# Mutating a minibinder against a Halomonas HNH endonuclease domain-containing protein

Target, an HNH endonuclease domain-containing protein from Halomonas: MSRYACWLEPSIVHEWVQLMQRYDASYDTGTLHLALQWQESCRDTRQVRQLVSQRLQNPTPLPCVWSRSDLHGQKNYAIDHCFPWSRWNNNDLWNLLPTTEKANQAKSDRLPAADVMQRAKLDILHWWQCLDDNATICQQFRDEAAVALPLATPTSPLDAIFNSALLQRQRLKANQQLAEWVGIT

Starting binder: MSESEEYVEESLEKFDGYLKQFREVLEEYKKTGDKEVAKEAYKIARLPFKAFAIIMKFAGGNEEYKRLGLKRYKKLLAELAELLEAMEERQ

This is the structural model for those sequences.
């Protein structure tokens, strides 16, 4: 079913439009479809994968945020939803992190524990700095963080955004009583 | 107040601020007809929608929070319809 999510998306959108029109018959169909294009319907790591690919042309090491292995030495790398997609449908730039395939598979759909996040802090901030330094995507990165993360604003320093992500981790865990990932041992 | 209730309250406030920004850009478009302003209005409208999605996900069983979110979504849809009508009239 998840591998067909994009295939099922038009029918889900259509049913939502019909539901909203039953809620209020004055809703314009075109307006509803426009608004629903913003709903996250499937995992989408393409933008971050392209950015990581471009960054890997620079020989300076780019570590996996979870294992610290340099991604230049990997045949393939993964883009991991820090807060897993299955628990929160969120493709925001702040949530999409460069990792090894091995670390991504080990994490699976679990929420990283607070101490795992803290161990990853410097590598997460390094990656976020790469996003923030990119003139074409820094506004998107900052706006997405400001909307989703508690106390974050578009001008917050990256450390504050990270602390906001820790607060959100605790909220998501409490809201859904999630199992935690203890990280790479 | 629970962590989820705090987050919903924050998101309600964020929605209202983002919708105000959208209205300001929409009024600029209606005045000028500048297609770059319409593109900016469309990009800004994503922000209140994202806040709405958060409100609805984290409202849980709280019917008042759901009502406040849906009221806001109705207003966003009305303003999007206004943008689409303004764009259509200038074609």
């Amino acid at each position: 079913m998840s591998r067909y999510a994009c295939w099922l998306e038009p029918s889900i959108v259509h049913e939502w439009v019909q539901l909203m029109q039953r809620y209020d018959a004055s809703y314009d169909t075109g307006t509803l479809h426009l608004a629903l294009q913003w709903q996250e319907s499937c995992r989408d790591t393409r933008q971050v994968r392209q950015l990581v690919s471009q960054r890997l042309q620079n020989p300076t090491p780019l570590p996996c945020v979870w294992s610290r292995s340099d991604l230049h030495g990997q045949k393939n790398y993964a883009i991991d939803h820090c807060f897993p997609w299955s628990r929160w449908n969120n493709n925001d730039l702040w949530n999409l992190l460069p990792t090894t395939e091995k670390a991504n598979q080990a994490k699976s759909d679990r929420l990283p524990a607070a101490d795992v996040m803290q161990r990853a802090k410097l590598d997460i901030l390094h990656w976020w700095q790469c996003l923030d330094d990119n003139a074409t995507i820094c506004q998107q990165f900052r706006d997405e963080a400001a909307v989703a993360l508690p106390l974050a604003t578009p001008t917050s320093p990256l450390d504050a955004i990270f602390n906001s992500a820790l607060l959100q981790r605790q909220r998501l865990k409490a809201n859904q009583q999630l199992a935690e990932w203890v990280g790479i041992t | 107040m629970s962590e989820s209730e705090e987050y919903v309250e924050e998101s309600l406030e964020k929605f209202d601020g983002y919708l105000k920004q959208f209205r300001e850009v929409l009024e600029e478009y209606k005045k000028t007809g500048d297609k770059e302003v319409a593109k900016e209005a469309y990009k800004i409208a994503r922000l209140p929608f994202k806040a709405f999605a958060i409100i609805m996900k984290f409202a849980g069983g709280n019917e008042e929070y759901k009502r406040l979110g849906l009221k806001r979504y109705k207003k966003l849809l009305a303003e999007l319809a206004e943008l689409l009508e303004a764009m259509e009239e200038r074609q």

All structures and binding outcomes here were predicted from modeled interfaces, not measured.

## Step 1: F to A at position 58, Y to F at position 73, K to E at position 74

After these mutations, predicted affinity was far lower, so the starting binder remained the parent. On helix 2, A58 lost the phenyl ring's contact with target L172 and N175. On helix 3, E74 stayed against target Y27 but gave up the salt bridge to target D24, an acid unlikely to welcome another. The binder shifted, and F73 traded target M20 for W16 and A35.

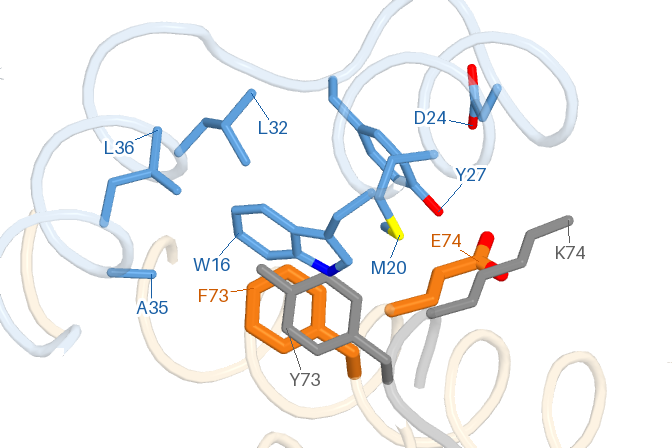
Y to F at position 73 and K to E at position 74 near target M20, D24 and Y27, with old side chains gray, new ones orange and target residues blue. Only one of the repeated predictions is pictured each time, with dashes for its possible hydrogen bonds; the text goes by what most predictions agree on, which may be fewer bonds.

## Step 2: K to R at position 43, F to Y at position 52, Y to F at position 73

There was reason to expect stronger binding from this variant, which became the parent. On helix 2, K43 had made no lasting contact, whereas R43 lay against target Q139 and formed a salt bridge with target D143. Position 52 stayed out of contact, and F73 kept the contact with target M20. Arginine's reach plausibly helped, though it was not tested alone.

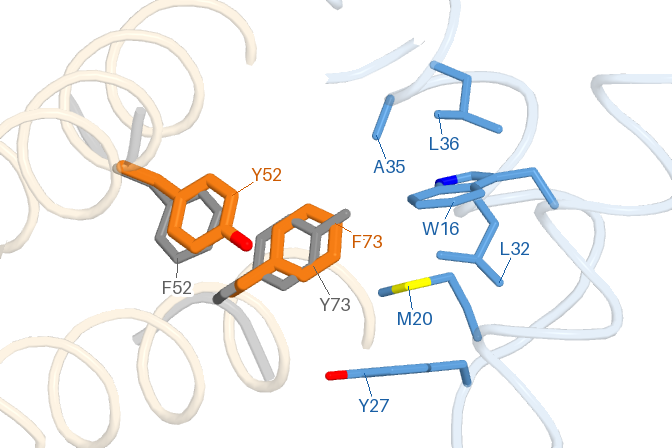
Y to F at position 73 and F to Y at position 52, with target W16, M20 and A35.

## Step 3: K to Q at position 57, M to E at position 87

For the binder in complex with the target, this pair was predicted to enhance affinity, and it was carried forward. Binder K57 had hydrogen-bonded to the backbone of target R87. Q57 bonded to the backbone of target N89 instead, still resting against target W88. A neutral amide may suit this arginine-bearing stretch better than lysine. Binder position 87 touched the target neither before nor after, but its share could not be separated.

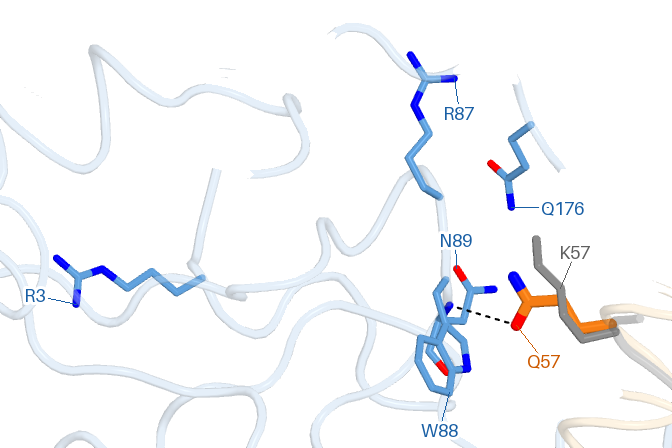
K to Q at position 57, with target R87, W88 and N89.

## Step 4: M to Q at position 56, R to F at position 90

These mutations left predicted binding about unchanged, and the parent stayed. Neither position had a stable target contact with either side chain, which probably explained the tolerance.

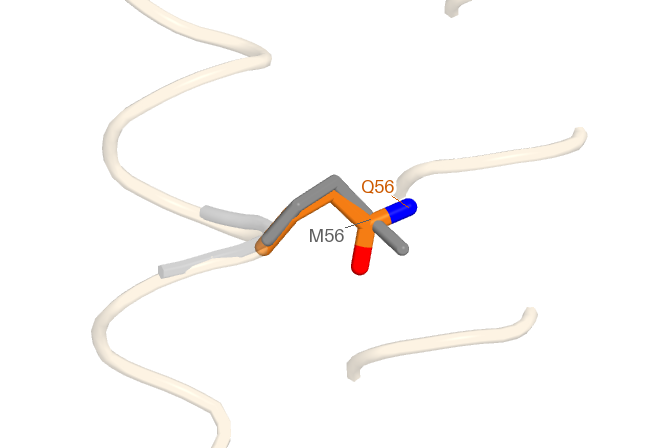
M to Q at position 56, with no target residue close enough to draw.

## Step 5: R to Q at position 43, A to G at position 81, L to E at position 84

After these mutations, modeled affinity was lower, and they were dropped. Q43 lost arginine's contacts with target Q139 and D143. On helix 3, G81 no longer touched target D28, and E84 left target G30 and T31. The binder shifted. Removing a salt bridge and putting charge in place of a nonpolar contact were both plausible costs.

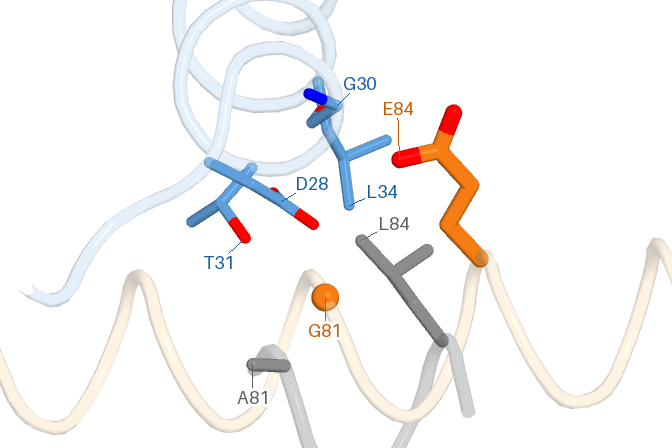
L to E at position 84 and A to G at position 81, with target D28, G30 and T31.

## Step 6: E to A at position 3, R to L at position 46

Binding was expected to be much weaker with this pair, which was not kept. A3 on helix 1 still touched target R171. R46 had lain against target W38 and paired with target E144, but L46 did neither. The binder moved, and its A45 and F49 also left target W38, suggesting that arginine helped seat helix 2 there.

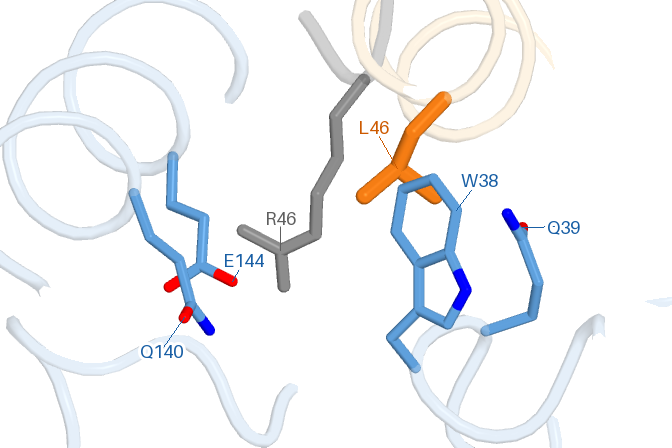
R to L at position 46, with target W38 and E144.

## Step 7: S to T at position 4, E to G at position 10

This variant was predicted to be roughly affinity-neutral and was set aside. T4 only grazed target R171 and N175, losing serine's hydrogen bond to the latter. G10 lost the salt bridge to target R171, and binder R46 lost its own to target E144. These links seemed dispensable, though new contacts, including binder Y7 with target P150, may have compensated.

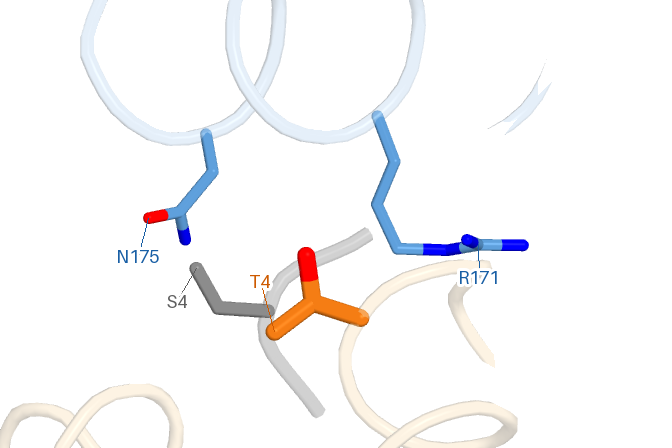
S to T at position 4, with target R171 and N175.

## Step 8: R to Y at position 46, F to I at position 73

These mutations hurt predicted binding, so the parent stood. Y46 hydrogen-bonded to target E144 but lost target W38, while I73 lost the parent's contact with target A35. As in step 6, the binder shifted and its A45 and F49 left target W38. Tyrosine apparently could not replace arginine, whose long, positive side chain suits an indole ring.

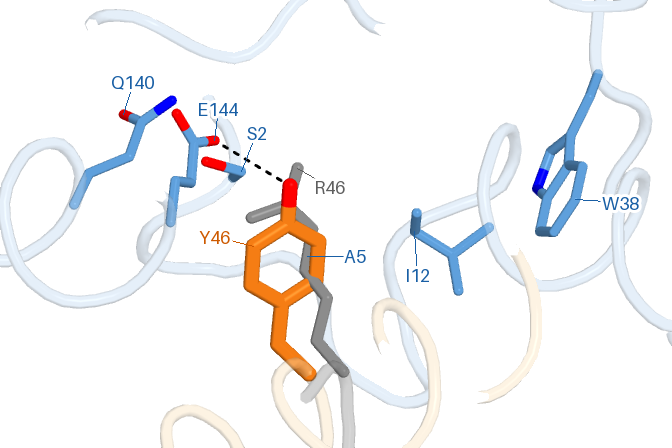
R to Y at position 46, with target W38 and E144.

## Step 9: E to F at position 10, A to E at position 51

After these mutations, predicted affinity was far lower, and they were discarded. The complex could not be modeled reliably, leaving the new contacts unknown. In the parent, E10 paired with target R171 and A51 brushed target V147. Since G10 had been tolerated, bulk at 10 or charge beside that valine seemed likelier causes than the missing salt bridge.

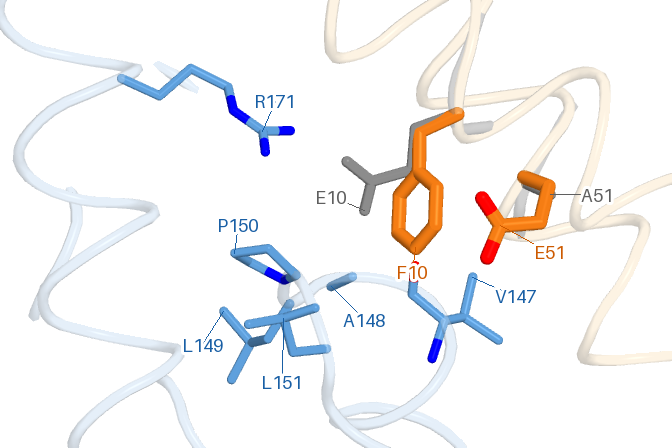
E to F at position 10 and A to E at position 51, overlaid on the parent's pose near target V147 and R171.

## Step 10: F to N at position 49, I to H at position 54, L to V at position 84

There was reason to expect neither stronger nor weaker binding, and the parent stayed. N49 kept phenylalanine's neighbors, remaining against target W38 while hydrogen-bonding to target Q39 and the A35 backbone. H54 retained target A148 and added a hydrogen bond to target W88. V84 only skimmed target T31. New polar bonds may have offset reduced nonpolar contact.

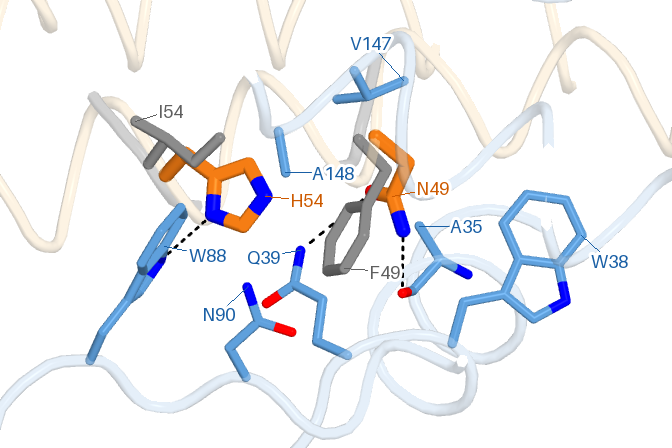
F to N at position 49 and I to H at position 54, with target A35, W38, Q39, W88 and A148.

## Step 11: I to M at position 54, F to Y at position 58

In the modeled complex, this pair sharply reduced affinity and was dropped. M54 reached target V147 as well as A148. Y58 hydrogen-bonded to target Q168 but left target W88 and L172, and binder Y7 lost its hold on target W88 and A148. The hydroxyl may have drawn the ring out of its nonpolar site.

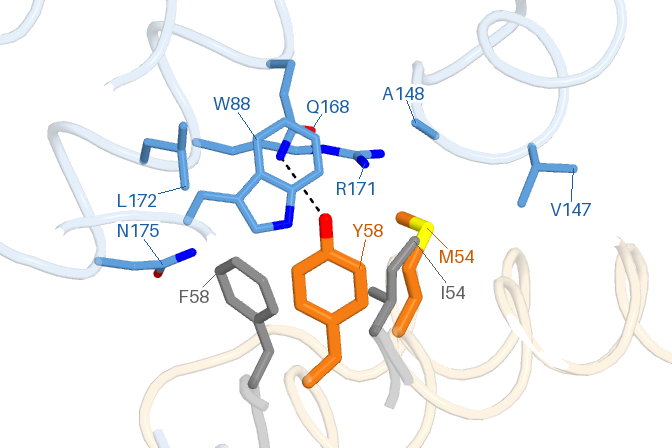
F to Y at position 58 and I to M at position 54, with target W88, A148, Q168 and L172.

## Step 12: E to D at position 10, L to P at position 84

This pair hurt predicted binding badly and was not kept. The shorter D10 lost target R171, and P84 lost target G30 and T31. The binder shifted, pulling its A45 and R46 off target W38. With G10 and V84 tolerated earlier, proline's tendency to disrupt helices was the likelier explanation.

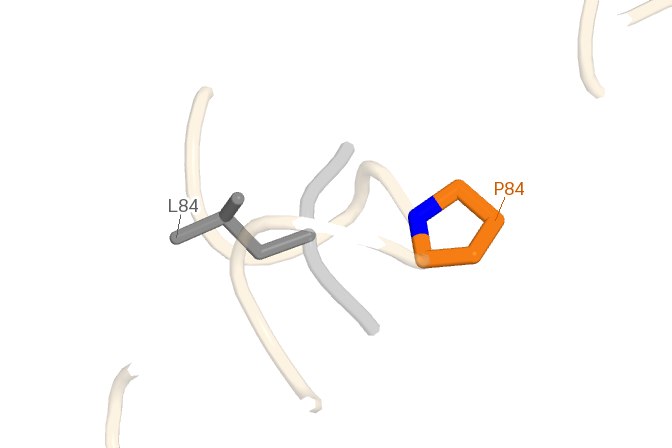
L to P at position 84, with the parent overlaid on the new pose and no target residue close enough to draw.

## Step 13: K to F at position 14, F to W at position 58, L to M at position 77

After these mutations, computed affinity was much lower, and the parent stayed. K14 on helix 1 had hydrogen-bonded to the backbone of target A146, V147 and L149, which a phenyl ring cannot do, and F14 made only glancing contact. W58 kept target L172, exchanging target W88 for N175. M77 added target A35 to Y27 and T31. The lost backbone bonds looked the most costly.

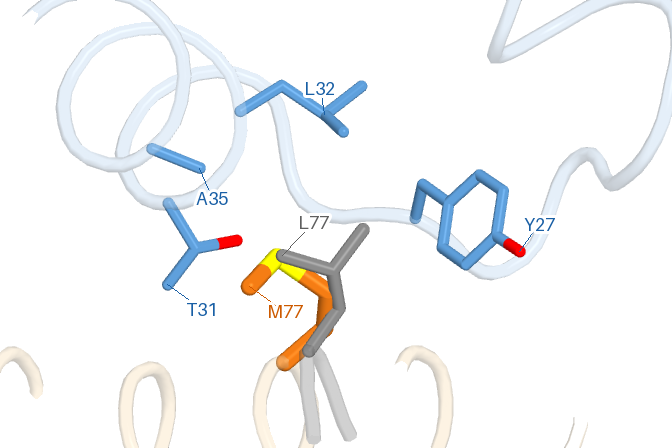
L to M at position 77, with target Y27, T31 and A35.

## Step 14: F to L at position 58, A to I at position 81

Far weaker binding was expected from this variant, which was dropped. L58 lost target W88 and L172, and in a shifted pose I81 met target L19 instead of D28. Leucine may have been too small for its site, or isoleucine too bulky for alanine's.

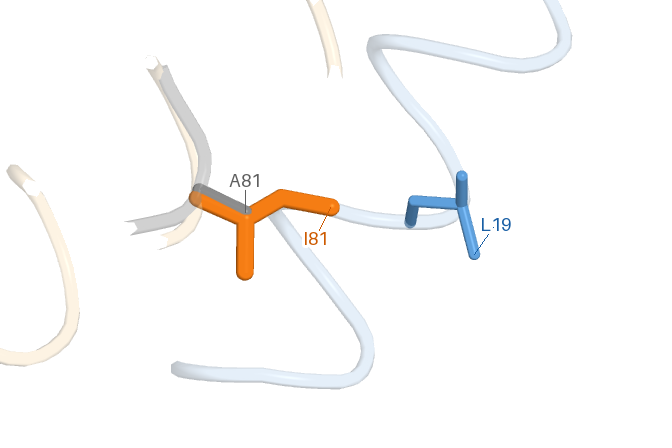
A to I at position 81 near target L19, with the parent overlaid on the new pose.

## Step 15: F to W at position 58, A to G at position 81

For the complex, this pair was predicted to be about affinity-neutral, and it was not adopted. W58 kept target W88 and L172 and extended to R171 and N175, while G81 lost target D28. Unless the effects canceled, both were tolerated, pointing to the other mutations in steps 5 and 13 for those losses.

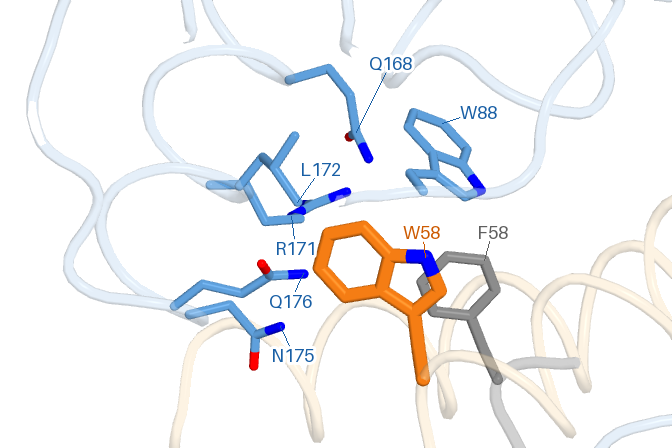
F to W at position 58, with target W88, R171, L172 and N175.

## Step 16: V to I at position 8, L to K at position 68

These mutations made little difference to predicted binding and were not kept. Neither position, on helices 1 and 3 respectively, held a target contact before or after.

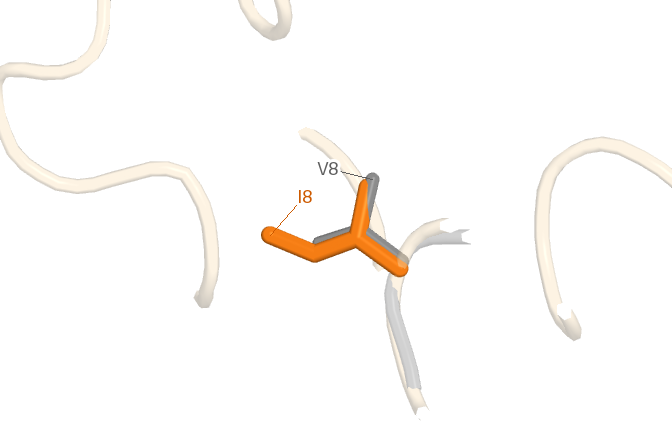
V to I at position 8, with no target residue close enough to draw.

## The final design

The step 3 design was the best overall, with a confidently modeled interface and far stronger predicted binding than the start. It carried K to R at position 43, F to Y at 52, K to Q at 57, Y to F at 73 and M to E at 87.

Final binder: MSESEEYVEESLEKFDGYLKQFREVLEEYKKTGDKEVAKEAYRIARLPFKAYAIIMQFAGGNEEYKRLGLKRFKKLLAELAELLEAEEERQ

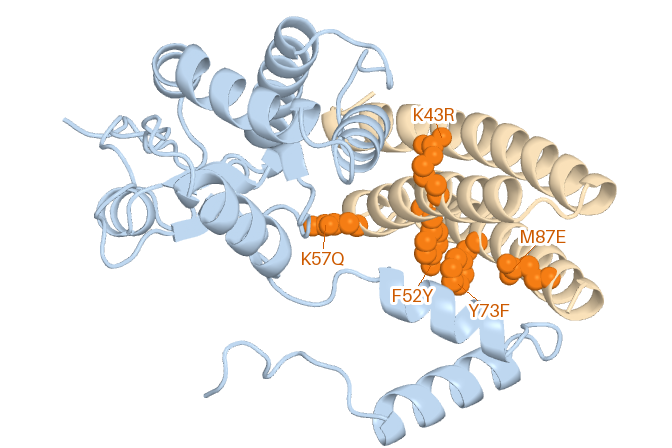
The final complex, with the target pale blue, the binder pale orange and side chains differing from the start as orange spheres.

## What the predictions favor

Because mutations came in groups, these preferences remained inferences. On helix 2, the predictions favored arginine at 43 for target D143, arginine at 46 for target W38, glutamine at 57 for the target N89 backbone, and phenylalanine or tryptophan at 58 against target W88 and L172. Binder positions 49 and 54 accepted polar side chains that found hydrogen-bond partners.

On helix 1, they favored K14 for the target backbone around V147. On helix 3, they favored F73, K74 opposite target D24, a small residue at 81 and an aliphatic one at 84. Binder Y7 and K50, never mutated, supplied a hydrogen bond to target A148 and salt bridges to target E40 and D92, respectively.

The predictions argued against replacing binder K14 or R46, and against alanine, leucine or tyrosine at 58, bulk at 10 or 81, acids at 51, 74 or 84, and proline in helix 3.